The target was the phage ABA sandwich domain-containing protein from Paenibacillus.

Target sequence: MWEGFPPQSNGQNMINHLHGEGLKNLTVDTMRKVRLELEPLLRRWDNMCPEDQDHYIATEVMGWTLGSGENAGLYITEVAELLRVEDFKPTECLTTAYYLFEFFLIPDKVSIQPCGSAAGLFWMVYFKHAYIAAGKKLQQALCKSCIVMRHAITLTKEKPVQGGMMQPINRVLP

Starting minibinder sequence: MDPIAELRAKIEAGTLEEAKALNRERERLFKAFEAAGEDDPDRLAQVPSLIKDIVDNFPGLTEAELLADLAQ

Predicted structure:
């Protein structure tokens, strides 16, 4: 069973700080608007095959790069660790999906709820009161929530919310 | 217009006296999606989620009050 990803011994508190801090000051209204803007992206992602969905998560949500040459078939993480592409399957593995979700988890602000329908059970993820993701399988709902939360962080860092006092945009300087 | 987007717009424009009626309209929309055989979780989930939009726009109401109104 695949577990420890990425290694928890190196900067676990810093990783939680980075992701959670980027979401901490978002309003419900801003998250709702971002979610609506992401609808075409999420539909495109839903139509990908599982391997492409998993690759999207690795590259666009986690920011990893696909290796070349001697590192062919490996993801290179932000801490320069190597992970085999075929071992990273968050759309199929709940443990992997939940581990990724924890990078964005802010206690009291992000929640998971089941919901029943005539078509069966599905899972919903909220940021405060803002609906952000759903799926028939919990790992799919979690992956989609990470897509939404990653893009919300990115969009608000580059386009400050208008009409209010906002957290300063953080920039990575060379 | 997408019926979810139409209902969201009504919620954003509505008054407190309209909140329970909007929540009943939300419930009817969910039932209509079920009757039509809608099984896309993103479409289905957005309808129940609108109860939180109602609560956010009508601070005199709680979800419990809206659910109690539906039970009548």
């Amino acid at each position: 069973m695949w577990e420890g990803f990425p290694p928890q011994s190196n900067g676990q508190n810093m990783i939680n700080h980075l992701h959670g801090e980027g979401l901490k000051n978002l309003t419900v209204d801003t998250m709702r608007k971002v979610r609506l803007e992401l609808e075409p992206l999420l539909r495109r992602w839903d139509n990908m095959c599982p391997e492409d969905q998993d690759h999207y998560i690795a590259t666009e949500v986690m920011g990893w790069t696909l290796g070349s040459g001697e590192n062919a078939g490996l993801y290179i993480t932000e801490v320069a660790e190597l992970l085999r592409v075929e071992d990273f399957k968050p759309t199929e593995c709940l443990t992997t999906a939940y581990y990724l979700f924890e990078f964005f988890l802010i206690p009291d602000k992000v929640s998971i709820q089941p919901c029943g329908s005539a078509a069966g059970l599905f899972w919903m993820v909220y940021f405060k009161h803002a609906y952000i993701a759903a799926g028939k399988k919990l790992q799919q709902a979690l992956c989609k929530s990470c897509i939404v939360m990653r893009h919300a962080i990115t969009l608000t860092k580059e386009k400050p919310v208008q009409g209010g006092m906002m957290q300063p945009i953080n920039r990575v300087l060379p | 217009m997408d019926p979810i987007a139409e209902l969201r717009a009504k919620i954003e424009a509505g008054t407190l006296e309209e909140a329970k009626a909007l929540n009943r309209e939300r419930e009817r929309l969910f039932k209509a999606f079920e009757a039509a055989g809608e099984d896309d979780p993103d479409r289905l989930a957005q309808v129940p989620s609108l109860i939180k939009d109602i609560v956010d726009n009508f601070p005199g109401l709680t979800e419990a009050e809206l659910l109690a109104d539906l039970a009548q």

All structures and binding outcomes described here were predicted computationally rather than measured.

The first mutant, p.Ala45Asn, was a far poorer predicted binder than the starting design, which served as the initial template. Ala45, in the binder's third helix, had rested against Phe122, Met124 and Tyr131 on the target's strands. With asparagine there, no reliable binding arrangement emerged. A larger, polar side chain was probably difficult to accommodate against this hydrophobic surface.

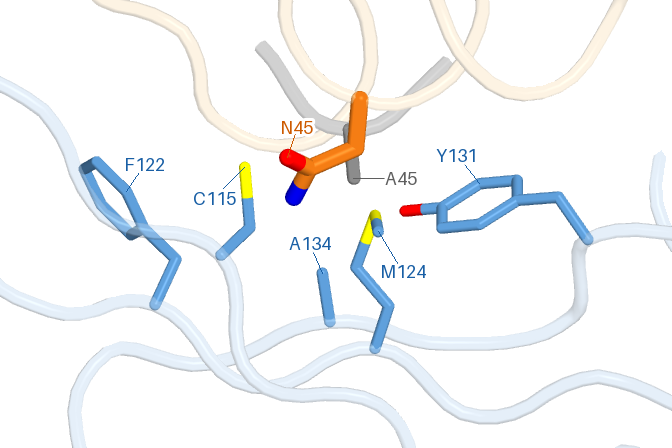
The p.Ala45Asn site near target Phe122, Met124 and Tyr131, with the old side chain in gray, the new one in orange and target residues in blue. Throughout, dashed lines are the polar contacts of just the one model drawn; the text goes by what most predictions agree on, which may be fewer bonds.

At the next position, p.Gln46Lys weakened predicted binding. The binder's glutamine had lain against target Tyr131, whereas the lysine mutant could not be placed with confidence. A neutral amide may have suited this site better than a positive charge, although no modelled contacts were available to confirm that.

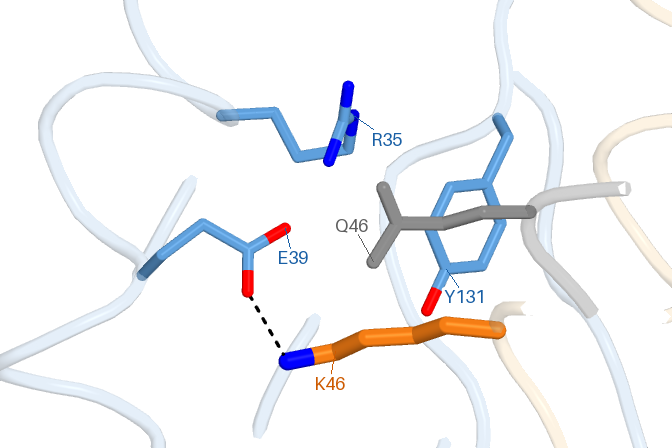
The p.Gln46Lys substitution with target Arg35, Glu39 and Tyr131.

The substitution p.Asp40Glu was predicted to be neutral and was not retained. Asp40, in the loop preceding the binder's third helix, had formed a salt bridge with target Arg43. The longer glutamate lost that pairing and approached the like-charged target Asp46. The absence of a clear penalty suggested that this bridge contributed little.

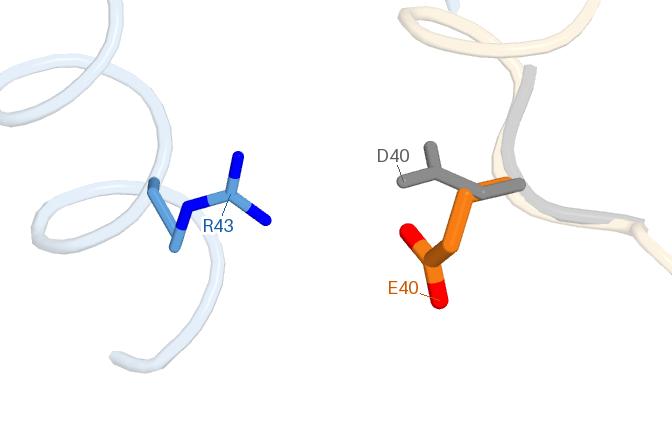
The p.Asp40Glu substitution with target Arg43.

Computed binding went up with p.Leu16Phe, and this mutant became the template. Neither leucine nor phenylalanine at this position in the binder's second helix made persistent contact with the target, so the interface did not explain the gain. An effect on the binder's own packing was possible.

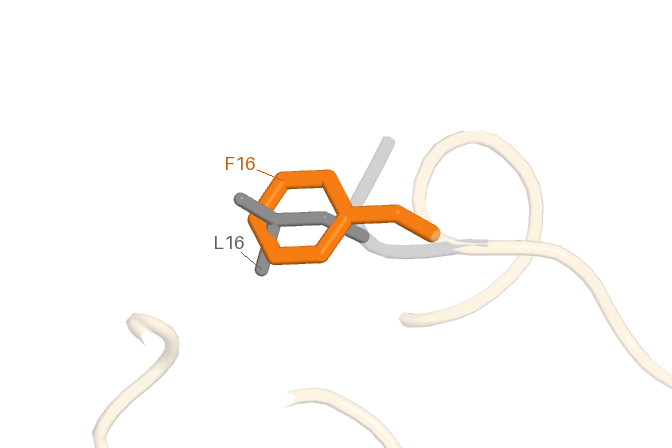
The p.Leu16Phe substitution, with no target residue near enough to be drawn.

The double mutant p.Asp40Val/p.Asp53Asn ranked far below the new template. In that template, binder Asp40 had no stable target partner, while Asp53, in the third helix, lay against target Arg32 and formed a salt bridge with it. The mutant yielded no dependable model of the complex. Loss of the negative charge facing Arg32 was the more obvious explanation, but neither substitution was tested alone.

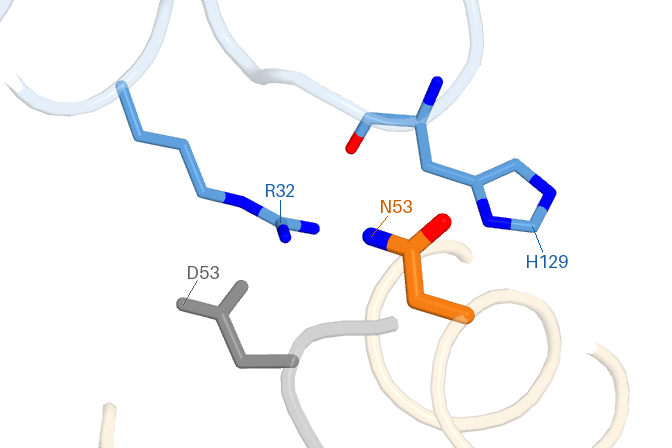
The p.Asp53Asn substitution with target Arg32 and His129, shown with the mutant superposed on the template's pose.

Despite conserving charge, p.Glu17Asp was predicted to be strongly deleterious. Glu17, in the binder's second helix, had no consistent contact with the target, yet its replacement left the binding orientation uncertain. The contacts offered no explanation, although aspartate generally favors helices less than glutamate does and may have disturbed the fold.

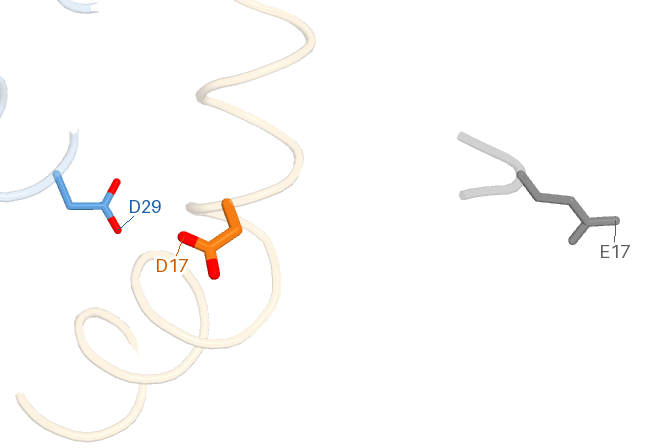
The p.Glu17Asp substitution with target Asp29, shown with the mutant superposed on the template's pose.

The mutant p.Ala45Gly was a better predicted binder and replaced the template, carrying Phe16 forward. Where alanine had pressed against target Phe122, Met124 and Tyr131, glycine only grazed them. Together with the asparagine result, this suggested that space at binder position 45 was tight. Removing the methyl group may have let the helix settle more comfortably on the strands, outweighing glycine's usual cost to helix stability.

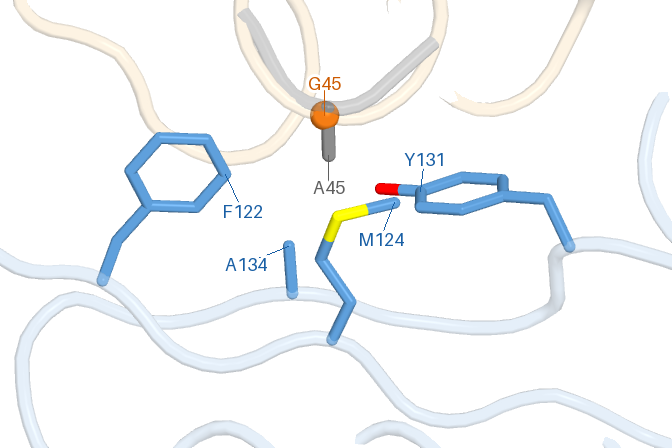
The p.Ala45Gly substitution with target Phe122, Met124, Tyr131 and Ala134.

With p.Arg8Glu, computed binding fell sharply. Arg8, in the binder's first helix, had reached target Leu36, a nonpolar neighbor suited to the aliphatic part of a long side chain. The shorter glutamate made no lasting target contact, and a new hydrogen bond between binder Ser49 and target Tyr126 did not compensate. The lost packing may have contributed, as may the effect of charge reversal within an already acidic binder.

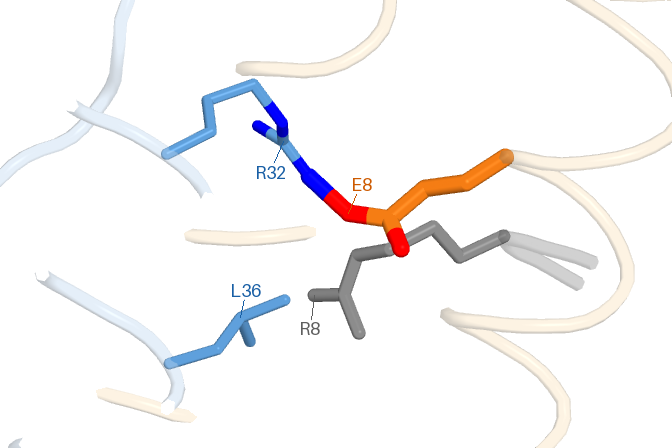
The p.Arg8Glu substitution with target Arg32 and Leu36.

Predicted binding was stronger for p.Glu12Ala/p.Pro48Val, which became the template and retained Phe16 and Gly45. Position 12, in the binder's first helix, made no regular target contact before or after the change. In the third helix, Pro48 had touched target Cys115, and valine extended this contact to Met124. Meanwhile, binder Asp42 lost both its salt bridge to target Lys144 and its unfavorable proximity to target Asp46. Valine plausibly covered the hydrophobic patch better and restored a backbone NH to the helix, but its contribution could not be separated from that of Ala12.

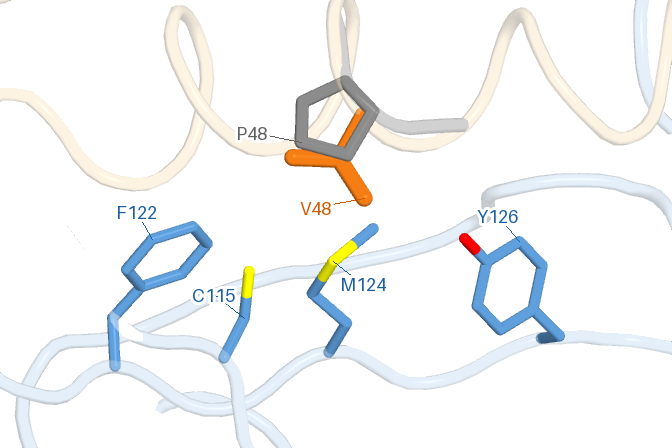
The p.Pro48Val substitution with target Cys115, Phe122, Met124 and Tyr126.

The mutant p.Asp56Gln ranked lower than this template. Asp56, in the binder's third helix, had formed a salt bridge with target Arg32 while hydrogen bonding to and resting against target His129. Glutamine preserved only the packing on His129, and binder Arg8 also lost contact with target Leu36. A neutral amide was apparently an inadequate replacement for the carboxylate.

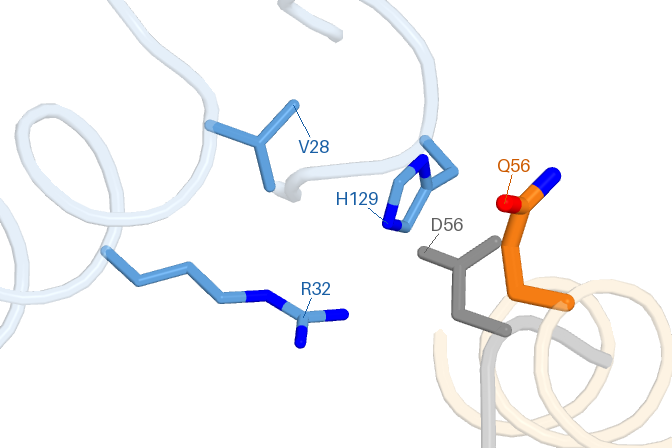
The p.Asp56Gln substitution with target Val28, Arg32 and His129.

Predicted binding was much weaker for p.Asp42Val. Near the start of the binder's third helix, Asp42 had paired with target Arg35 and accepted a hydrogen bond from target Tyr131, albeit close to the like-charged target Glu39. Valine could provide neither polar interaction, and no convincing complex was obtained. Those interactions therefore appeared to matter more than any repulsion from Glu39.

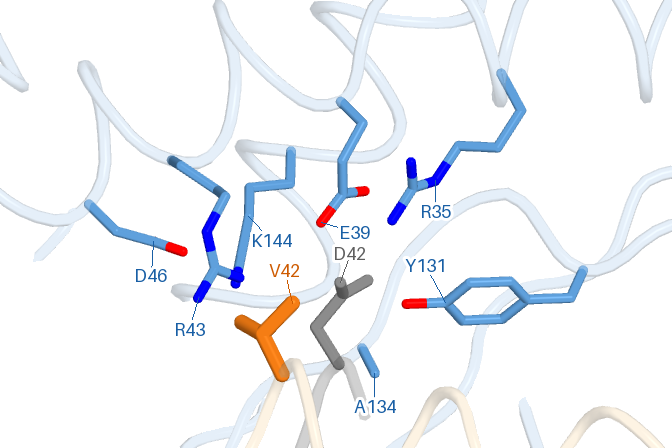
The p.Asp42Val substitution with target Arg35, Glu39, Arg43, Asp46, Tyr131, Ala134 and Lys144.

The combination p.Glu38Ala/p.Gln46Arg was a poorer predicted binder than the template. The binder's loop residue Glu38 had only brushed target Ala119, and alanine lost this marginal contact. Arg46 kept the packing on target Tyr131 and gained a salt bridge to target Glu39, but binder Arg8 no longer met target Leu36. The new bridge thus brought no net benefit. The outcome agreed with the earlier lysine mutant in suggesting that positive charge suited position 46 poorly, perhaps because target Arg35 was nearby, although Ala38 may also have contributed.

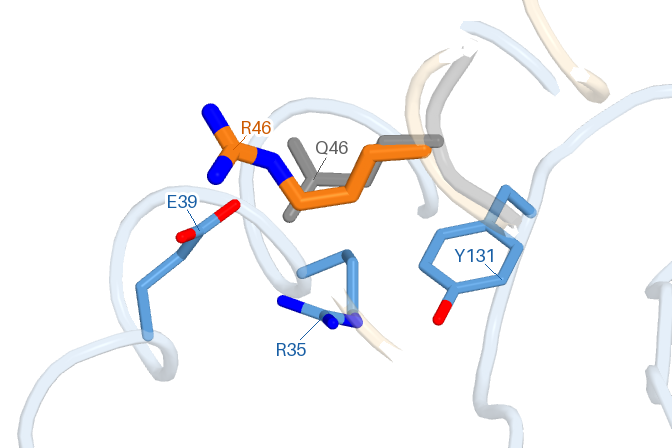
The p.Gln46Arg substitution with target Arg35, Glu39 and Tyr131.

Computed binding went down with p.Val55Ile/p.Asp56Ser, both in the binder's third helix. Val55 had made glancing contact with target His129, which isoleucine did not maintain. Ser56 only just reached target Arg32, losing the salt bridge as well as the hydrogen bond and packing with His129. Removal of the carboxylate was a likely cause, though an effect of Ile55 could not be excluded.

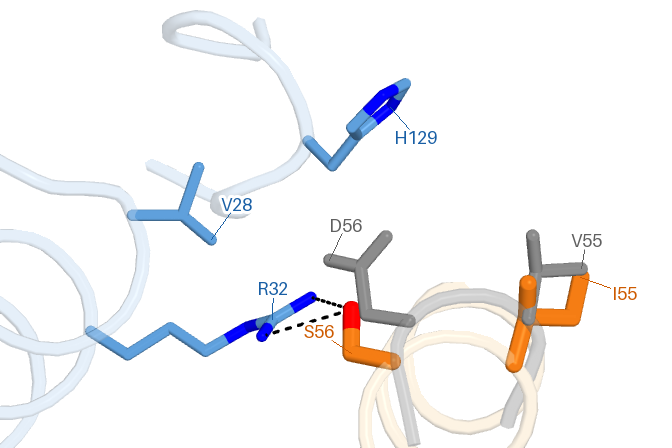
The p.Val55Ile/p.Asp56Ser substitutions with target Val28, Arg32 and His129.

The single substitution p.Asp56Ala was predicted to be deleterious. Like glutamine, alanine stayed against target His129 but lacked the hydrogen bond to it and the salt bridge to target Arg32, and the contact between binder Arg8 and target Leu36 again disappeared. That both a small nonpolar residue and a longer polar one fell short pointed to the missing acidic group rather than to size.

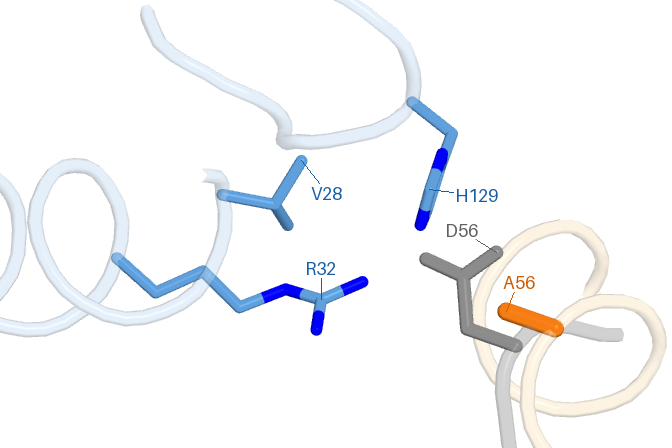
The p.Asp56Ala substitution with target Val28, Arg32 and His129.

The mutant p.Asp39Met/p.Lys52Arg ranked below the template. The binder's loop residue Asp39 had formed a salt bridge with target Lys136, whereas methionine lay against target Ala119 instead. In the third helix, Arg52 preserved lysine's packing on target Tyr126 and His129 and added hydrogen bonds to target Gln113 and the backbone of target Lys128. These additions may have failed to offset the lost ion pair, but the effect of arginine alone remained unknown.

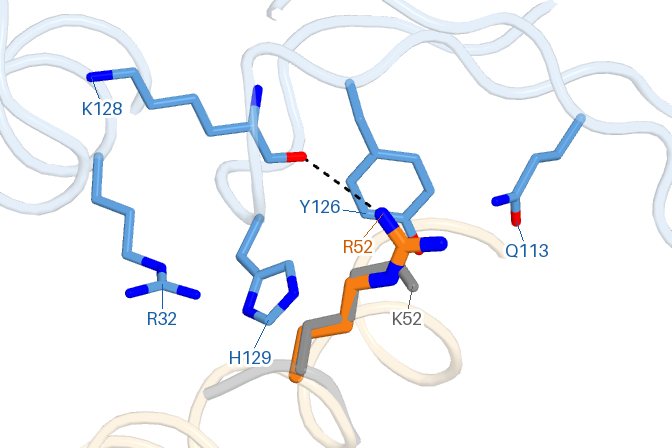
The p.Lys52Arg substitution with target Arg32, Gln113, Tyr126, Lys128 and His129.

For p.Asp39Tyr/p.Asp56Met, computed binding dropped steeply. Binder Tyr39 exchanged the salt bridge to target Lys136 for packing on target Ala118 and Ala119. Binder Met56 still touched target His129 but lost aspartate's polar interactions with it and with target Arg32, while binder Arg8 parted from target Leu36. Nonpolar contact seemed a poor exchange for charge pairing at these sites, although the loss could not be apportioned between them.

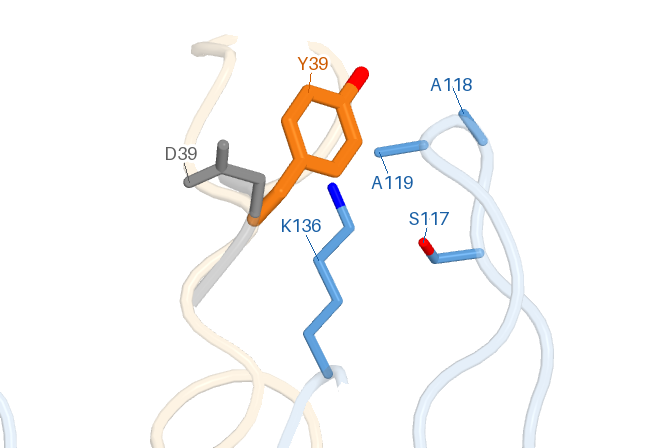
The p.Asp39Tyr substitution with target Ser117, Ala118, Ala119 and Lys136.

The substitution p.Ser49Tyr gave a much poorer predicted binder. Ser49, in the binder's third helix, had sat against target Tyr126 and Tyr131, and the larger ring also reached target Met124. Elsewhere, binder Lys52 lost its packing on target His129, and binder Arg8 its packing on target Leu36. Binder Asp42 shifted from target Glu39 toward target Asp46, regaining the salt bridge to target Lys144 and hydrogen bonding to the backbone of target Ala134. These scattered changes suggested that the bulky side chain had displaced the binder from its preferred seating.

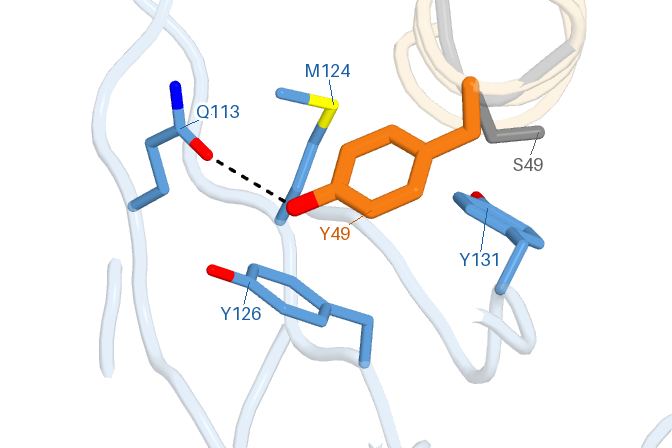
The p.Ser49Tyr substitution with target Gln113, Met124, Tyr126 and Tyr131.

The best design overall was therefore p.Glu12Ala/p.Leu16Phe/p.Ala45Gly/p.Pro48Val, which ranked far higher in predicted binding than the starting design and had a confidently modelled interface.

Final sequence: MDPIAELRAKIAAGTFEEAKALNRERERLFKAFEAAGEDDPDRLGQVVSLIKDIVDNFPGLTEAELLADLAQ

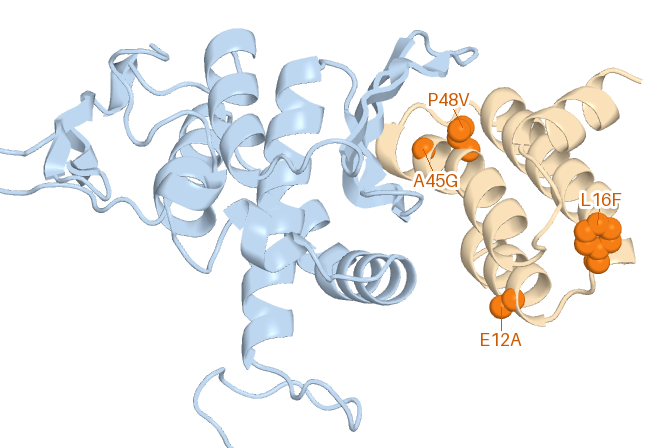
The final complex, with the target in pale blue, the binder in pale orange and side chains that differ from the start as orange spheres.

Taken together, the predictions favored a binder whose third helix fitted closely against the target's strands. Binder Pro41, Leu44 and Val48 supplied nonpolar packing across target Phe122, Cys115 and Met124, although valine was tested only alongside Ala12. Small residues were preferred at binder positions 45 and 49, where glycine and serine faced the surface around target Tyr131 and larger replacements were heavily penalized. Neutral Gln46 lay against Tyr131 and was favored over the positively charged alternatives tried, while Lys52 covered target Tyr126 and His129.

Around this core, the predictions favored acidic side chains facing the target's basic residues. The clearest cases were binder Asp42, opposite target Arg35 and Tyr131, and binder Asp56, opposite target Arg32 and His129. Double mutants gave less direct support to Asp53 opposite Arg32 and Asp39 opposite Lys136, whereas position 40 tolerated glutamate. Binder Phe30 and Glu34 contacted the target loop at Ser117 and Ala118 but were not varied. Outside the main contact helix, the models preferred Arg8, which reached target Leu36, together with Phe16 and Glu17, whose roles the contacts did not explain. The changes to avoid were neutralizing the paired aspartates, reversing the charge at position 8 and adding bulk at positions 45 or 49, since extra contacts alone did not ensure stronger predicted binding.